# Nanobody variants against a cyanobacterial thioesterase

This site on a thioesterase from Cyanophyceae poses a problem of mixed chemistry. Its strands, loops and helical residues place hydrophobic side chains beside charges and exposed backbone, so a binder must cover the greasy parts while compensating the polar groups for any water it displaces. All structures here, and all gains and losses, are computed estimates rather than measurements.

Target sequence: MRETWFIYPVQVYPQDTDYAGVAWHGSYIHWLERARVAWLQGRGLNFSDLVAAGCDLPVVDVAIRYYKPIFLGEEILVKARPRPRQGVRLVWDYELTRQAERVCTATVALAPLERSTGKLYRRLPDLLAQVLDA

Starting nanobody sequence: EVQLVESGGGLVQPGRSLTLSCAASGFISSLDAMGWYRQAPGKQRELVALIVADYIQYADSVKGRFTISRDNAKNSIYLQMNSLRPEDTALYYCAKLSGVFVDPEGTRADYWGQGTQVTVSS

Computed backbone of the complex, before any changes:
């Protein structure tokens, strides 16, 4: 079943931009992460729960397509949703909009690791499965 | 902390219109996610409409009849309710939300108003 979009609003601050007031590429990655974290928190999973379980969520792939520049002072909606899960790999889709116009799309993949071993889980930990498979 | 005060409720005949207002005591901006909820006697509270920046969502039961809007200069949000039906009778609440799922089951409010009663009856 396809998840619904989660809407995370972002205002573009000077620290997000270059000298010309244009958002630099690193700012997009930060906004994607903030939206993903907020999604998880909205479903009841706090970062402290992952830490306590010894579960790391490294990003293993990022793909971003830029359609239009984003400028200082603009209000951007970051739309985020997880893809239906296939195994333990977590894939997130994103659309960034400005005044209902799509300005960017992105995909982020994470590979949950057991911190103590550095190895991929054979099965997704229950705390993640409870929020992602619900 | 934000206090939300609803107004504009009342008794109206079916087919008539009513405008609800929600004034915030603290600053609200286009980036704050705001919503209207309602609760009829014996029923669970349900989302009516929500707004964040340029994104607006309505419950299916009110789509095409109700319009949510925001006036940042007045620090307020509004709900224009047209073509009212007896089934719209409820206590209507304004809420400040902690993020917006498009499917509202996962959306949580940080602050609630006290509510304003809307009664639609002949």

Residues are numbered sequentially along each chain, without an antibody numbering scheme. Every mutant is made from, and compared with, the best nanobody so far, called the incumbent.

1. Problem: Binder Phe101 in CDR3 rests against target Phe6, Trp39, Gly42 and Arg43, while binder Arg108 hydrogen-bonds to the target's Gly42 backbone. What follows from changing phenylalanine 101 to aspartate and arginine 108 to leucine? Solution: Predicted binding is reduced, and the mutant cannot be placed reliably. Trading a ring for a charge beside aromatic residues is plausibly costly, though the two edits cannot be separated.

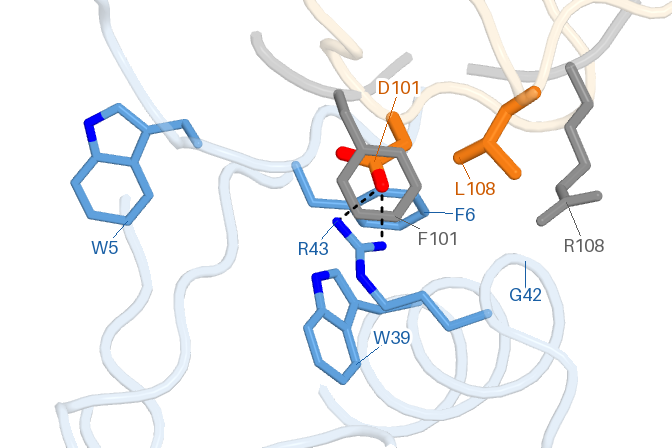
Phenylalanine 101 to aspartate and arginine 108 to leucine, with old side chains gray, new ones orange, and target residues including Phe6, Trp39 and Gly42 blue. The close-ups each come from a single predicted structure, whose polar contacts are dashed; the description keeps to bonds found in a majority of the models.

2. Problem: Binder Val52 in CDR2 contacts target Pro9, and binder Gly99 in CDR3 grazes target Phe6. How do valine 52 to phenylalanine and glycine 99 to tyrosine fare? Solution: The mutant comes out behind in the prediction, with no dependable bound structure. Either ring may crowd the interface, or the loop may need glycine's flexibility.

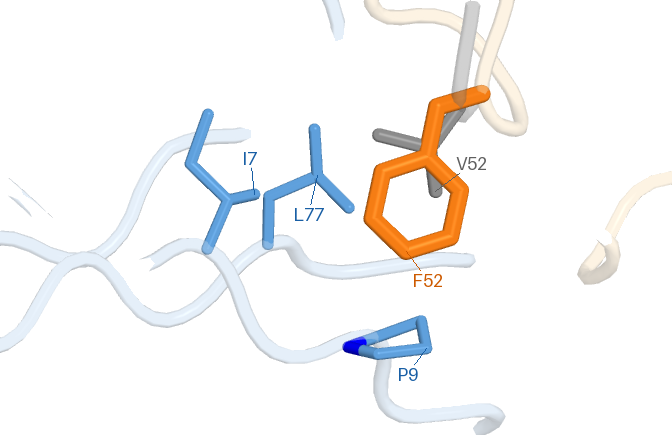
Valine 52 to phenylalanine, with target Ile7, Pro9 and Leu77.

3. Problem: Binder Leu31 in CDR1 lies against target Pro9, Gln11 and Glu75, and binder Val100 in CDR3 shares a backbone hydrogen bond with target Ile7. What about leucine 31 to lysine with valine 100 to tyrosine? Solution: The predicted effect is negative, and the binding geometry is uncertain. Lysine may cover the proline less well, or tyrosine may disturb the backbone pairing.

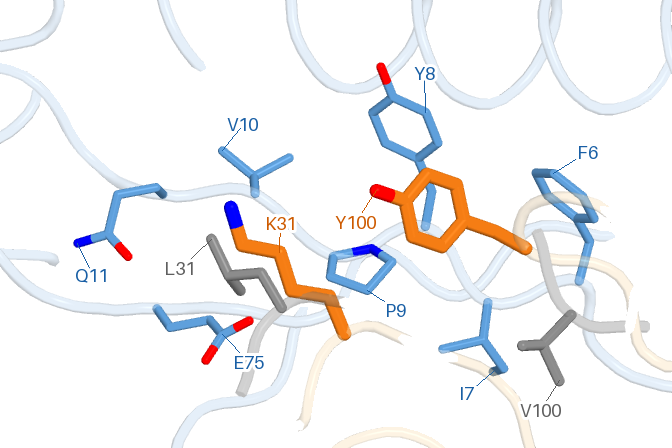
Leucine 31 to lysine and valine 100 to tyrosine, with target Ile7, Pro9, Gln11 and Glu75.

4. Problem: Binder Asp54 in CDR2 hydrogen-bonds to the backbone of target Gln99 and Ala100. Binder Val102 in CDR3 touches target Thr4, Trp5 and Ile7, pairing backbones with that tryptophan. What do aspartate 54 to serine and valine 102 to glutamate do? Solution: The modelled interaction gets much stronger, and this mutant becomes the incumbent. Binder Glu102 keeps the backbone bond and adds a salt bridge to target Lys79, while Ser54 only brushes the target. Nearby contacts shift too: binder Tyr55 gains target Leu77, and binder Phe101 trades target Gly42 and Arg43 for Thr4. The salt bridge is a plausible cause, but this pair alone cannot assign credit.

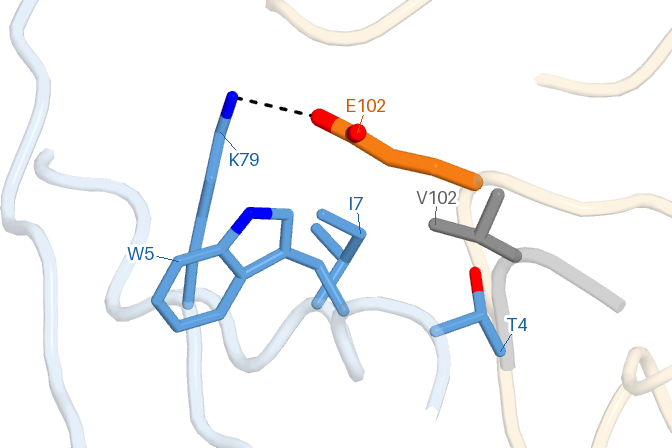
Valine 102 to glutamate, with target Thr4, Trp5, Ile7 and Lys79.

5. Problem: Binder Val100 now leans on target Ile7 as well as bonding to its backbone. What happens with valine 100 to phenylalanine? Solution: Predicted binding is much weaker. Both local interactions survive, but binder Tyr55 loses target Ile7, and binder Phe101 and Asp103 lose interactions with target Thr4. The larger ring seems to displace its neighbours.

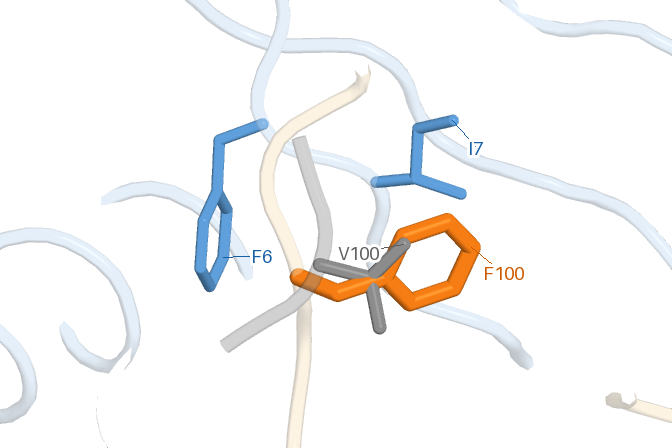
Valine 100 to phenylalanine, with target Phe6 and Ile7.

6. Problem: Binder Ser54 skims target Glu75, Leu77 and Gln99, while binder Glu102 pairs with target Lys79. How do serine 54 to aspartate and glutamate 102 to aspartate compare? Solution: The mutant comes out far behind in the prediction, without a trustworthy placement. Aspartate is one methylene shorter than glutamate and may struggle to reach the lysine, though neither edit is isolated here.

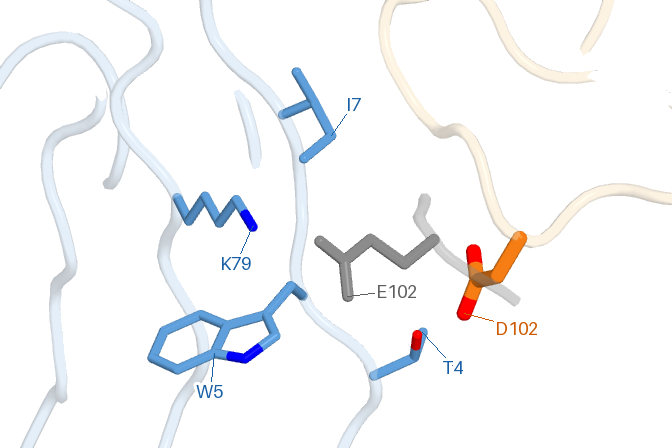
Glutamate 102 to aspartate, overlaid on the earlier design's pose, with target Trp5, Ile7 and Lys79.

7. Problem: Binder Gly106 in CDR3 has no consistent contact with the target. What is the effect of glycine 106 to arginine? Solution: Predicted binding is improved, and the edit is carried forward. The arginine forms a salt bridge with target Glu3 and lies against target Thr4. These additions apparently outweigh any repulsion from target Arg43 nearby.

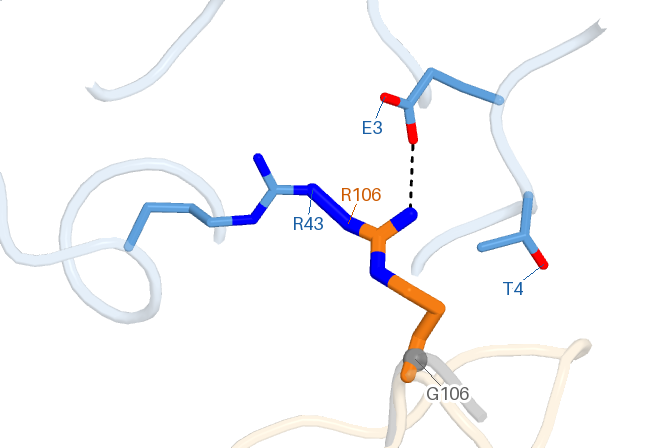
Glycine 106 to arginine, with target Glu3, Thr4 and Arg43.

8. Problem: Binder Ala53 in CDR2 makes only glancing contact with target Pro9 and Glu75. What does alanine 53 to tyrosine bring? Solution: The modelled interaction gets weaker. Yet the tyrosine contacts target Pro9, Gln11 and Glu75 and hydrogen-bonds to the glutamine, so the contacts do not explain the loss.

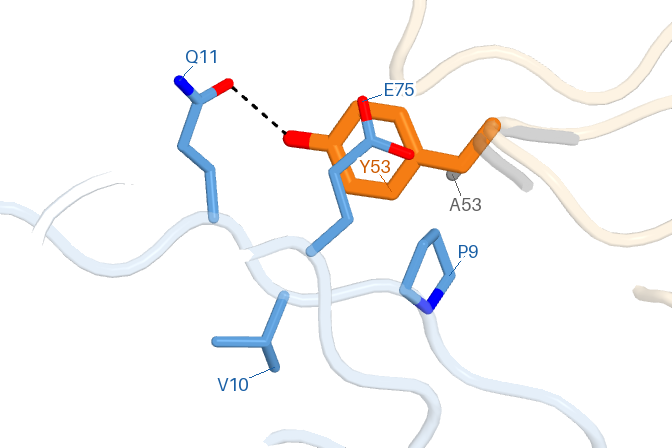
Alanine 53 to tyrosine, with target Pro9, Gln11 and Glu75.

9. Problem: Binder Val100 and Asp103 sit against target Ile7 and Thr4 respectively, each making a backbone hydrogen bond. What follows from valine 100 to glutamine and aspartate 103 to glutamate? Solution: The predicted effect is strongly negative, and no reliable complex emerges. Valine favors an extended backbone, so its loss may loosen the pairing, but the longer acid could also contribute.

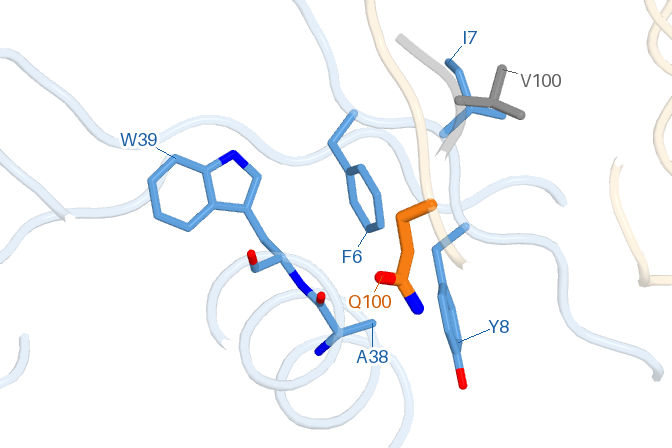
Valine 100 to glutamine, overlaid on the earlier design's pose, with target Phe6, Ile7 and Trp39.

10. Problem: Binder Phe101 nestles against target Thr4, Phe6 and Trp39. How does phenylalanine 101 to valine fare? Solution: Predicted binding is greatly reduced. The valine touches target Thr4, Trp5 and Phe6 but misses Trp39 on the helix. Hydrophobicity alone seems insufficient without the ring's reach.

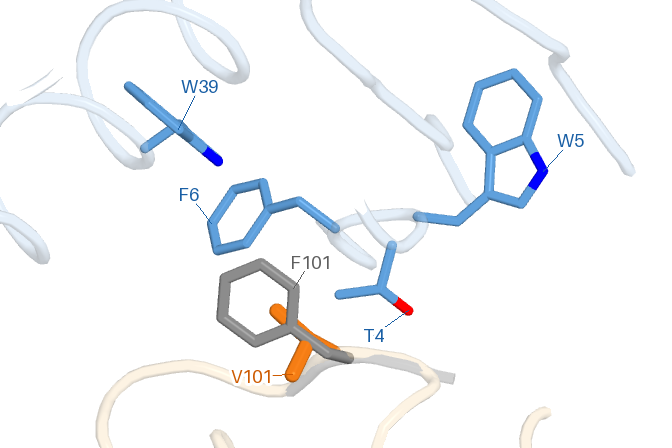
Phenylalanine 101 to valine, with target Thr4, Trp5, Phe6 and Trp39.

11. Problem: Binder Ser54 scarcely meets target Glu75 and Leu77. What does serine 54 to aspartate do by itself? Solution: The mutant comes out ahead in the prediction and becomes the incumbent. The restored aspartate contacts target Gln99 and hydrogen-bonds to its backbone, probably anchoring CDR2, while binder Leu31 gains target Gln11 and Glu75. This suggests that position 102 drives both the gain in mutant 4 and the loss in mutant 6.

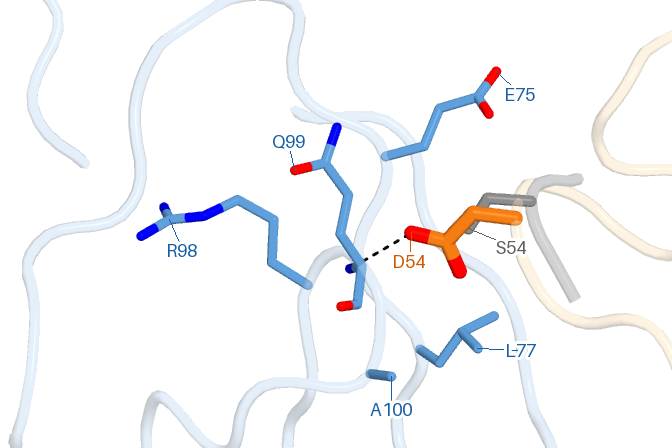
Serine 54 to aspartate, with target Arg98, Gln99 and Ala100.

12. Problem: Binder Leu31 covers target Pro9, Val10, Gln11 and Glu75, and binder Asp54 bonds to target Gln99. What about leucine 31 to valine with aspartate 54 to leucine? Solution: The modelled interaction gets far weaker. Binder Val31 misses target Val10, and binder Leu54 touches target Gln99 without the hydrogen bond. Binder Asp103 and Arg106 also lose interactions with target Thr4. Either edit could be responsible.

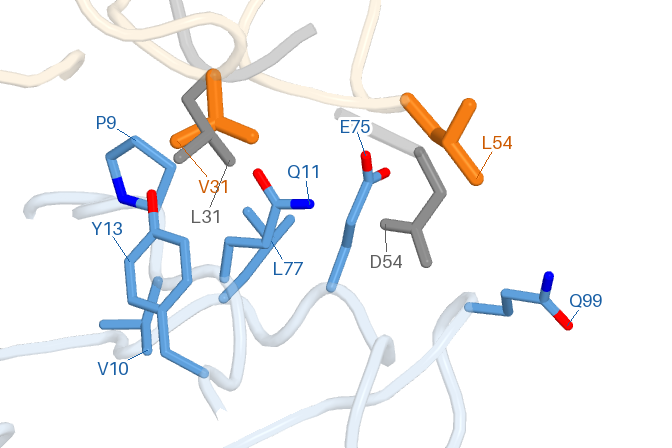
Leucine 31 to valine and aspartate 54 to leucine, with target Pro9, Val10, Gln11, Glu75 and Gln99.

13. Problem: Binder Leu31 spans target Pro9 to Gln11 and Glu75, while binder Val100 pairs with target Ile7. What results from leucine 31 to phenylalanine and valine 100 to isoleucine? Solution: Predicted binding is far weaker. Both new residues keep the same partners, so the contacts offer no explanation, although extra bulk at either position might strain the fit.

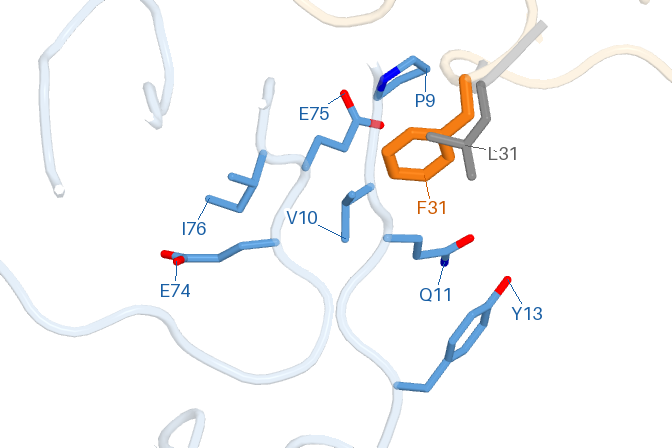
Leucine 31 to phenylalanine, with target Pro9, Val10, Gln11 and Glu75.

14. Problem: Binder Glu102 pairs backbones with target Trp5 and bridges to target Lys79. What happens with glutamate 102 to threonine? Solution: The predicted effect is negative. Threonine keeps the pairing and adds a hydrogen bond to the tryptophan's backbone, but the salt bridge disappears, as does the bond from binder Asp103 to target Thr4. Binder Arg108 also nears the like charge of target Arg43. The added hydrogen bond apparently cannot replace the charge pair.

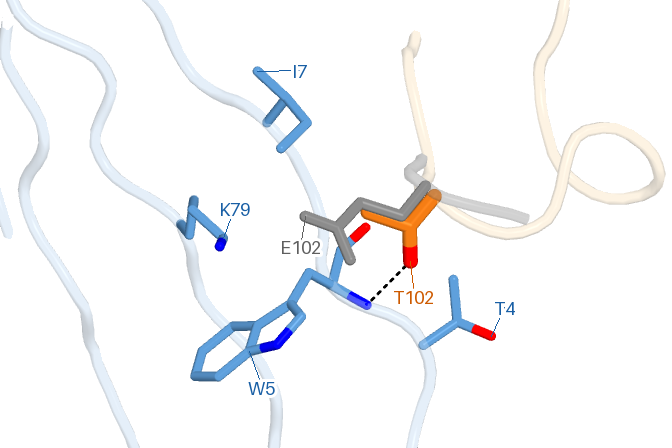
Glutamate 102 to threonine, with target Thr4, Trp5, Ile7 and Lys79.

15. Problem: Binder Asp54 touches target Gln99 and hydrogen-bonds to its backbone. How does aspartate 54 to leucine fare alone? Solution: Predicted binding is sharply reduced. Leucine still touches the glutamine, but its side chain cannot hydrogen-bond, probably leaving a polar backbone group unsatisfied. This edit could account for the loss in mutant 12, leaving the effect of binder Val31 unknown.

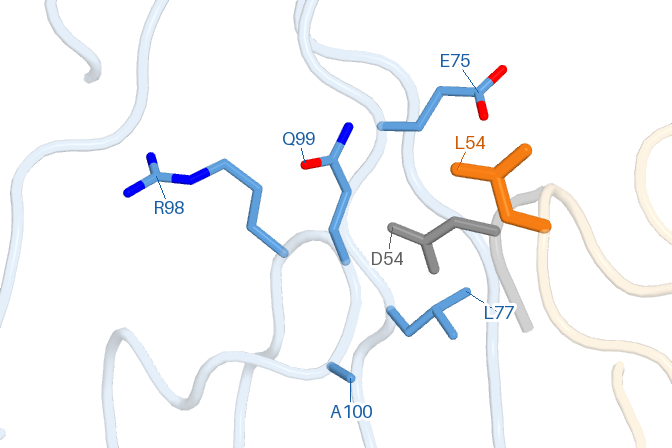
Aspartate 54 to leucine, with target Arg98, Gln99 and Ala100.

The best design overall is mutant 11, which differs from the start by valine 102 to glutamate and glycine 106 to arginine. Its predicted binding is far stronger than the start's, and its interface is modelled with confidence.

Final sequence: EVQLVESGGGLVQPGRSLTLSCAASGFISSLDAMGWYRQAPGKQRELVALIVADYIQYADSVKGRFTISRDNAKNSIYLQMNSLRPEDTALYYCAKLSGVFEDPERTRADYWGQGTQVTVSS

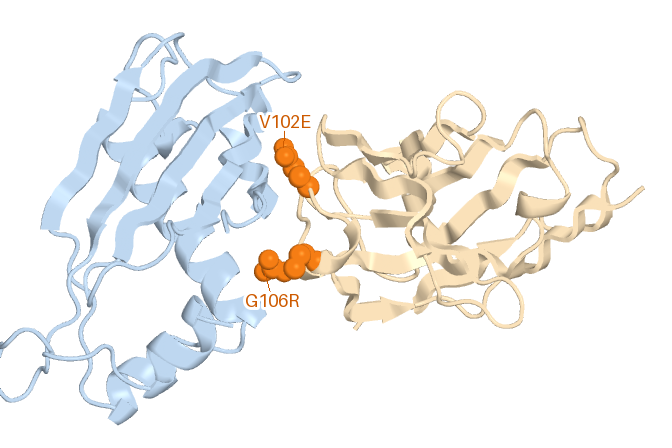
The final complex, with the target pale blue, the binder pale orange, and side chains that differ from the start as orange spheres.

The predictions favor a CDR3 whose backbone pairs with target Trp5 and Ile7. Along it, they prefer a compact valine at binder position 100, an aromatic ring at 101 that reaches target Trp39, and a glutamate at 102 long enough to meet target Lys79. Binder Asp103 holds target Thr4, and an arginine at binder position 106 adds a charge pair with target Glu3. Outside CDR3, they favor binder Asp54 bonded to the target's Gln99 backbone, while binder Leu31, Val52 and Tyr55 cover the strand surface around target Ile7, Pro9 and Leu77.

In the binder, the predictions argue against a large ring at 53 or 100, a small side chain at 101, leucine at 54, and giving up the salt bridge at 102. Added bulk at 31, 52 and 99 is also suspect, although that evidence comes only from paired edits.